Interviewer: The starting design is a 93-residue minibinder against a DUF4625 domain-containing protein from Ignavibacteria.

The target sequence is: MRKILLTLTSLFLLFFISCSDDPVTPQEDHFEAEGMVFYQSGIKIAEIFRGVTQDTLSIGAGVEGPHTDIKFYNSNKVEIDPPDYTKQPLAWEFADTTFAEIEQHAGEEGSYEFHLVGKVAGITTVEFFIMHEGHADFRSGKIPLKVQ

The starting binder is: SKNRKYYLAKAEWKSEEDKKKFEEMVEKLKEALGLEPQVFDEGEIILFFDDEGDMIAAFLFKENGLIAMASGFDKVEEFKEVLKEFGVELEEL

Predicted starting complex, target first:
Amino acid sequence: MRKILLTLTSLFLLFFISCSDDPVTPQEDHFEAEGMVFYQSGIKIAEIFRGVTQDTLSIGAGVEGPHTDIKFYNSNKVEIDPPDYTKQPLAWEFADTTFAEIEQHAGEEGSYEFHLVGKVAGITTVEFFIMHEGHADFRSGKIPLKVQ
Amino acid sequence: SKNRKYYLAKAEWKSEEDKKKFEEMVEKLKEALGLEPQVFDEGEIILFFDDEGDMIAAFLFKENGLIAMASGFDKVEEFKEVLKEFGVELEEL
């Protein structure tokens, strides 16, 4: 009786496992970030958390800016390293590319380091994304950018 | 990205009364636009966003003056009228 019950239990578990309709969703593979922080030469220059910032990014008109590194915040606002950019690349969107753009070194497109490039003096915004298989796993919120 | 029409103005001040005048200007813009601005860099930058989250106006407060910018948004003429009351004239960029 115990051996038959164990066999039936094992068979039931196999059917349960093989009949799982639990969808493999992007949510299970998402990088868990709640904010971003920007560093230049080891100095924090700006941050945004849950889409809220009091900081700005800055660049001179006609200037290629210094190397900027990105870290992220988790839900406790603790800094965490970025994901593997070959699987989850960085993307960005300016409100208007008239004023500025981002450059990355050849072969490092989508990495978590970049240079701001100022074009025309003015004020715009930029938003950053962690992309995964064509979808945004994370979006930073809009960060003001002044070009002077 | 969009290639929008933009307007730009520069104004200078030399006194705290001039600075208060431009702060009053921003307060009038809140009423005219029906929007609350967002404040950045300890008050150096003030941005107005529309209900869709697009930036429609911006102010950069510098040591002795300001830069004002606006897009070609629906209420831009009301925005221009307020600025003109404070001696700030926008020019098409």

How does it sit?

Designer: It lays its strands against the target. Binder F40 rests on target T53, Q54, T56 and P144, while binder D41 and E44 form salt bridges with target K146. Binder M55, A58 and M69 gather around target I123, and binder Y6 meets target D96 and F99. Every structure and every effect on binding discussed here is predicted by computation, not measured.

Interviewer: The first trial changes the binder from N to Q at position 3. What happens?

Designer: Predicted affinity is essentially unchanged. Neither amide keeps a contact with the target from this loop. The bridge from binder E44 to target K146 disappears at no apparent cost, and the start remains the working design.

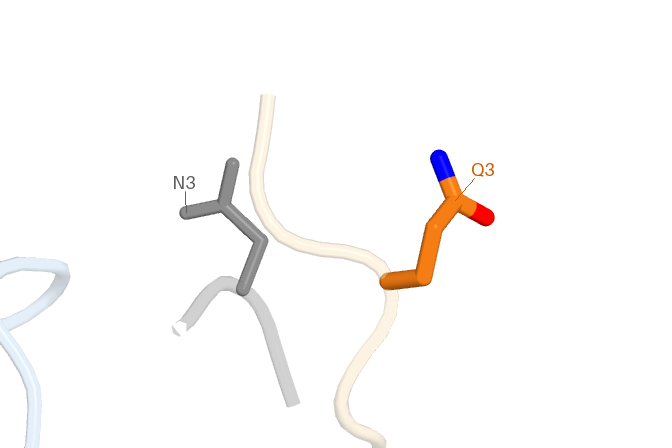
N to Q at position 3, with the old side chain gray and the new orange; target residues, blue in close-ups, are too distant to appear. Here and below, any dashes link polar atoms that lie close in one sampled model; the description keeps to bonds found in a majority of the models.

Interviewer: And M to D at position 55?

Designer: It scores below the working design. Methionine lies against target I123 and T124, and a short, charged side chain probably suits that patch poorly. The variant has no reliable pose to check this against.

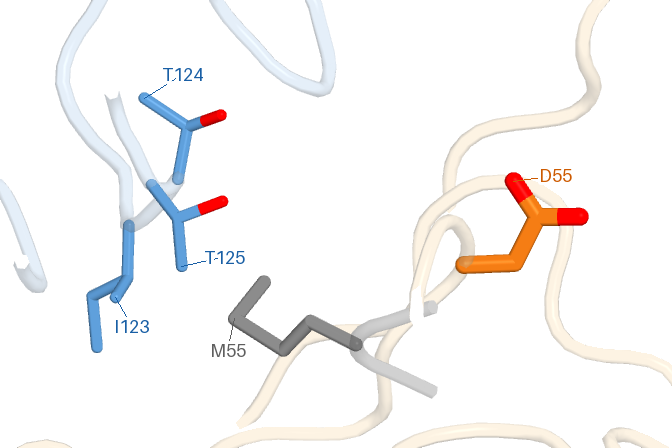
M to D at position 55, beside target I123, T124 and T125.

Interviewer: What about M to Y at position 69?

Designer: That mutation underperforms in silico. The flexible methionine fits against target F99, G122 and I123. A rigid ring may be too bulky there, though the new placement is uncertain.

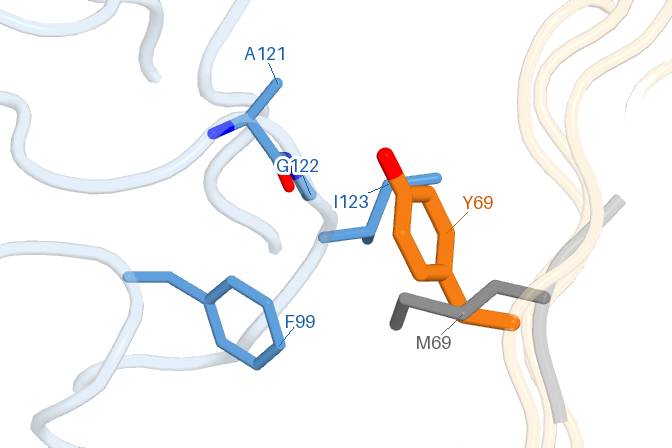
M to Y at position 69, with target F99, G122 and I123.

Interviewer: How does L to E at position 60 fare?

Designer: It scores level with the working design and is not kept. Leucine's contact with target Q148 gives way to a salt bridge with target K146, while binder E44 loses its own bridge to that lysine. One charge pair may simply replace another.

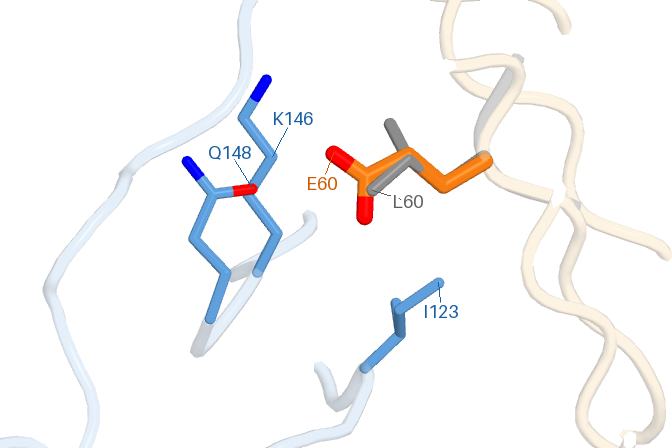
L to E at position 60, with target I123, K146 and Q148.

Interviewer: And K to H at position 2?

Designer: Predicted affinity holds steady, so lysine stays. It only grazes target A95 and D96, and histidine makes no lasting contact, so little seems to be at stake.

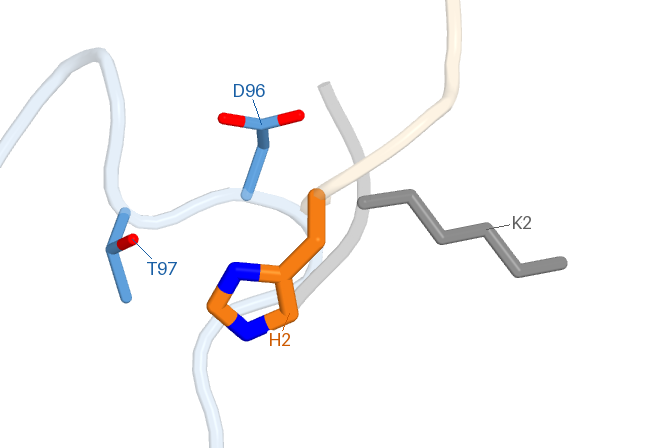
K to H at position 2, near target D96 and T97.

Interviewer: What comes of F to T at position 40 with I to Y at position 45?

Designer: The pair is predicted to bind far more weakly. Threonine replaces the ring spanning target T53, Q54, T56 and P144, and tyrosine adds bulk where isoleucine meets target T56 and K146. Either could spoil the fit, and no dependable pose emerges.

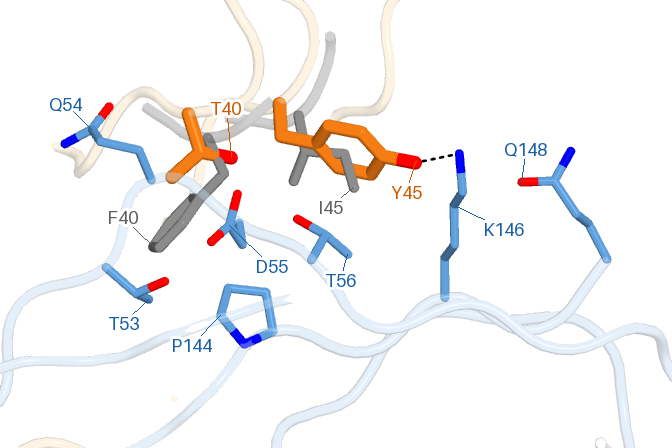
F to T at position 40 and I to Y at position 45, with target T53, Q54, T56, P144 and K146.

Interviewer: What does K to D at position 62 do?

Designer: Predicted affinity increases greatly, and this becomes the working design. The contacts do not explain it: both residues only brush target Q148, and binder E44 loses its bridge to target K146. Plausibly, a negative charge is more welcome than a positive one in that lysine's neighbourhood.

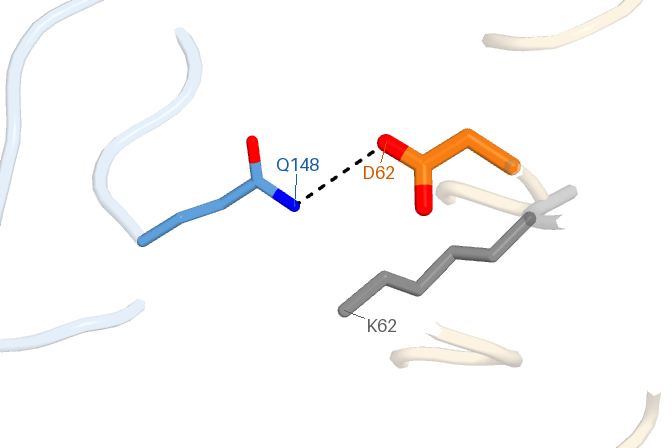
K to D at position 62, near target Q148.

Interviewer: On that background, what about F to Q at position 40 with F to Y at position 59?

Designer: Together they score below the working design. Glutamine hydrogen-bonds to the backbone of target T53 and still meets target Q54 and P144, but no longer T56. Binder D41 also loses its packing against target T56 and its bridge to K146. Either ring at 59 hardly reaches target I123, so I suspect position 40, though the trial cannot separate them.

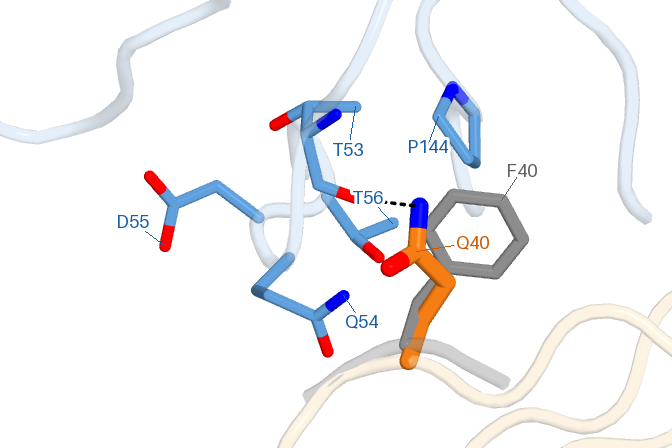
F to Q at position 40, with target T53, Q54, T56 and P144.

Interviewer: And D to S at position 41?

Designer: Predicted affinity decreases. Serine keeps the backbone hydrogen bond with target Q54 and a hydrogen bond to T56, but gives up the bridge to target K146 and the packing against T56. Those losses apparently outweigh relief from the like charge of target D55.

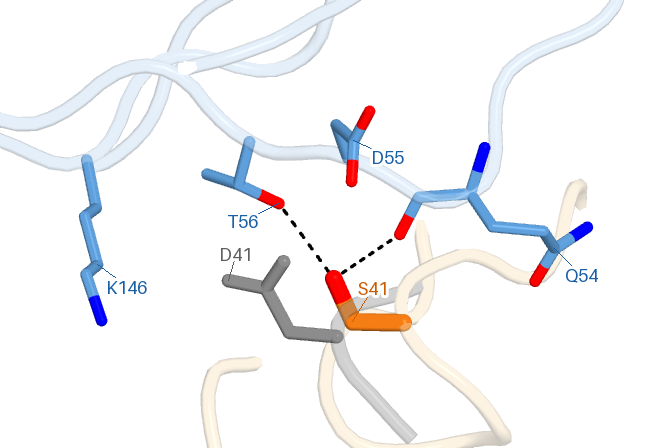
D to S at position 41, with target Q54, D55, T56 and K146.

Interviewer: How about K to N at position 2 with L to E at position 60?

Designer: This variant scores far below the working design and cannot be placed with confidence. Binder K2 only skims target D96, whereas L60 now lies against target K146 and Q148. Glutamate at 60 is tolerated in the starting design, so it may clash in charge with the binder's new D62, but an effect of the asparagine cannot be excluded.

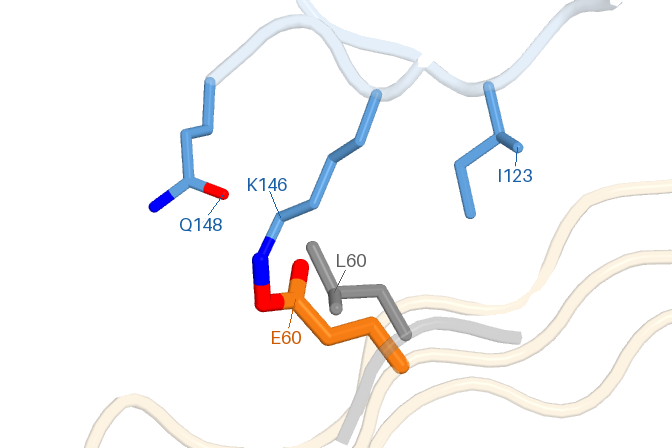
L to E at position 60, beside target I123, K146 and Q148.

Interviewer: What of F to L at position 49 with M to Y at position 69?

Designer: The combination is predicted to bind more weakly. Leucine loses phenylalanine's contact with target T125. Tyrosine keeps target F99 and hydrogen-bonds to D96 but leaves G122 and I123, while binder Y6 loses its own hydrogen bond to D96. Both mutations may contribute.

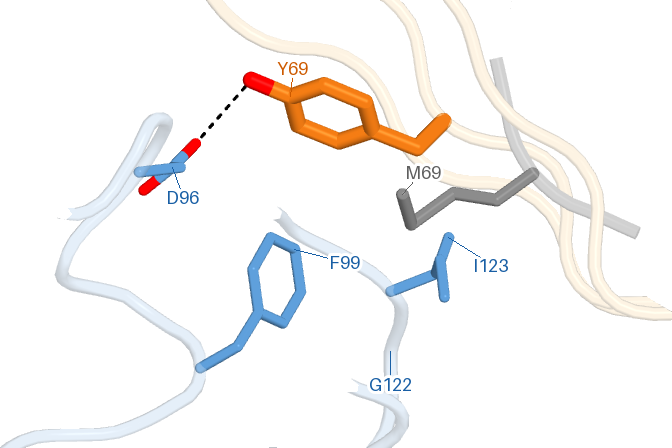
M to Y at position 69, with target D96, F99, G122 and I123.

Interviewer: And M to N at position 69?

Designer: It outperforms the working design in silico and is carried forward. Asparagine stays against target F99 and adds a hydrogen bond to the backbone of target I123, a residue binder L60 now also touches. Binder Y6 and F40 lose some contacts. A compact polar group seems able to use a backbone partner that methionine and tyrosine miss.

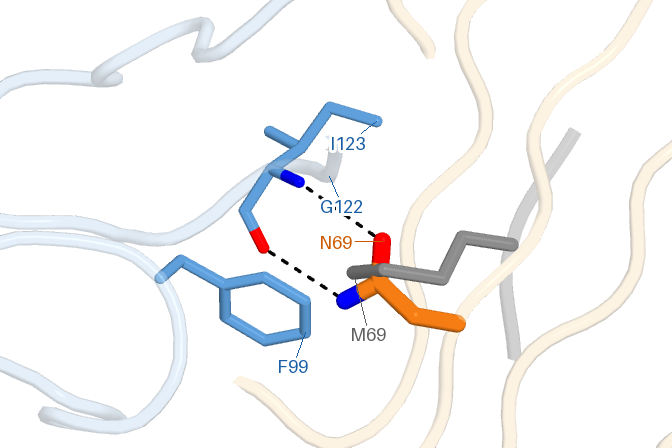
M to N at position 69, with target F99, G122 and I123.

Interviewer: What happens with L to V at position 60?

Designer: Predicted affinity decreases sharply. Valine retains target I123 and K146 but no longer reaches Q148. Target K146 also parts from binder D41 and I45 and pairs with binder D62. Leucine's extra length may help hold this cluster in place.

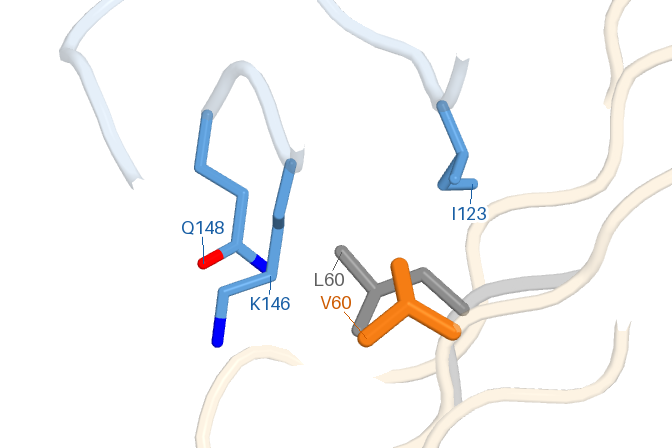
L to V at position 60, with target I123, K146 and Q148.

Interviewer: And Y to R at position 6 with F to L at position 59?

Designer: The pair is predicted to bind more tightly, and both mutations enter the working design. Arginine lies against target D96, as tyrosine does, and adds a salt bridge. Position 59 stays at the fringe of target I123, while binder N69 gains packing there. The charge pair is a likely contributor, but neither mutation is tested alone.

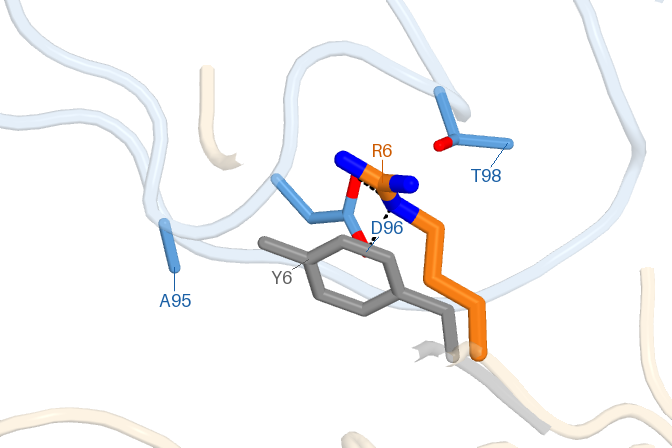
Y to R at position 6, with target A95, D96 and T98.

Interviewer: What about K to R at position 10?

Designer: It scores about the same and is set aside. Both positive side chains only graze target A121. Binder N69 loses its packing against target I123 without an evident penalty.

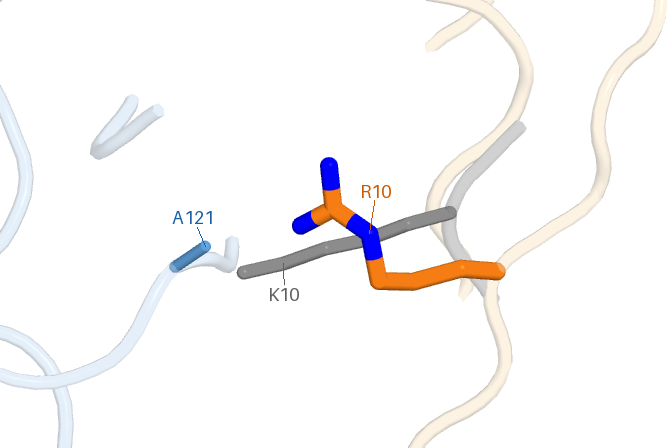
K to R at position 10, near target A121.

Interviewer: How does L to Y at position 8 fare with L to V at position 47?

Designer: It underperforms by a wide margin in silico. Position 8 loses its faint touch on target V120 and A121, and position 47 comes away from target P144. Valine is probably too short to reach the proline, although the bulky tyrosine could matter too.

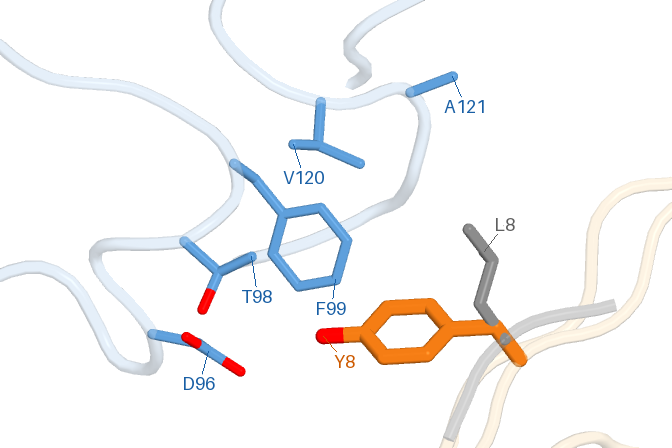
L to Y at position 8, with target F99, V120 and A121.

Interviewer: And F to Y at position 40 with I to L at position 67?

Designer: Predicted affinity is much the same, so neither is kept. Tyrosine holds target T53, T56 and P144, though not Q54. Leucine adds target A121 and G122 to isoleucine's contact with I123, while binder D54 loses its bridge to target K142. These conservative mutations may each be neutral or may offset one another.

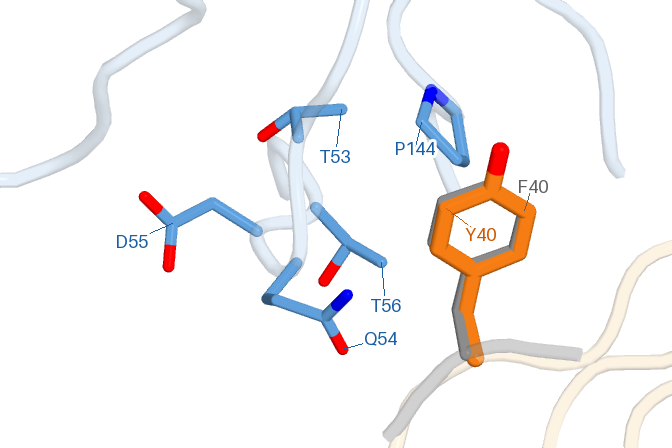
F to Y at position 40, with target T53, Q54, T56 and P144.

Interviewer: Which design ranks best overall?

Designer: The one carrying R6, L59, D62 and N69. It scores far above the start, with a confidently predicted interface in which binder D62 forms a salt bridge with target K146 and a hydrogen bond to target Q148.

Its sequence is: SKNRKRYLAKAEWKSEEDKKKFEEMVEKLKEALGLEPQVFDEGEIILFFDDEGDMIAALLFDENGLIANASGFDKVEEFKEVLKEFGVELEEL

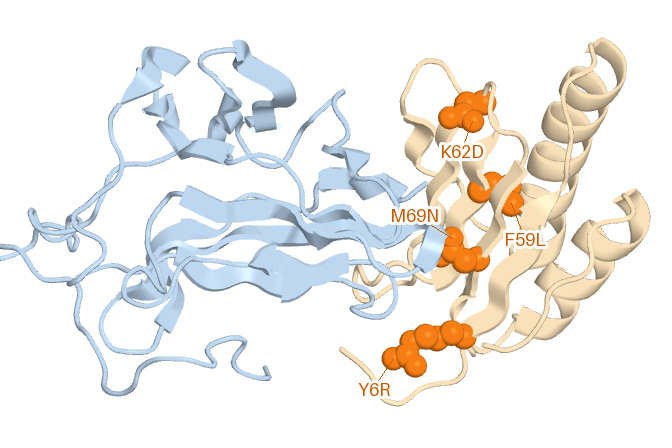
The whole final complex, with the target pale blue, the binder pale orange and side chains that differ from the start as orange spheres.

Interviewer: So what does this target want from a binder?

Designer: The predictions favor hydrophobic packing joined to matched charges. On the binder, that means an aromatic ring at 40 and leucine at 47 over target P144, I45 against target T56 and K146, and F49 and M55 around target T125, though only M55 among these is tested alone. Leucine suits position 60, spanning target I123, K146 and Q148. Aspartates at 41 and 62 complement target K146, asparagine at 69 meets the backbone of target I123, and arginine at 6, favored together with leucine at 59, pairs with target D96.

They argue against aspartate at 55, tyrosine at 69, lysine at 62, serine at 41 and valine at 60. Less certainly, since the evidence comes from paired mutations, they discourage removing the ring at 40, shortening 47 or placing an acid at 60 once 62 is acidic.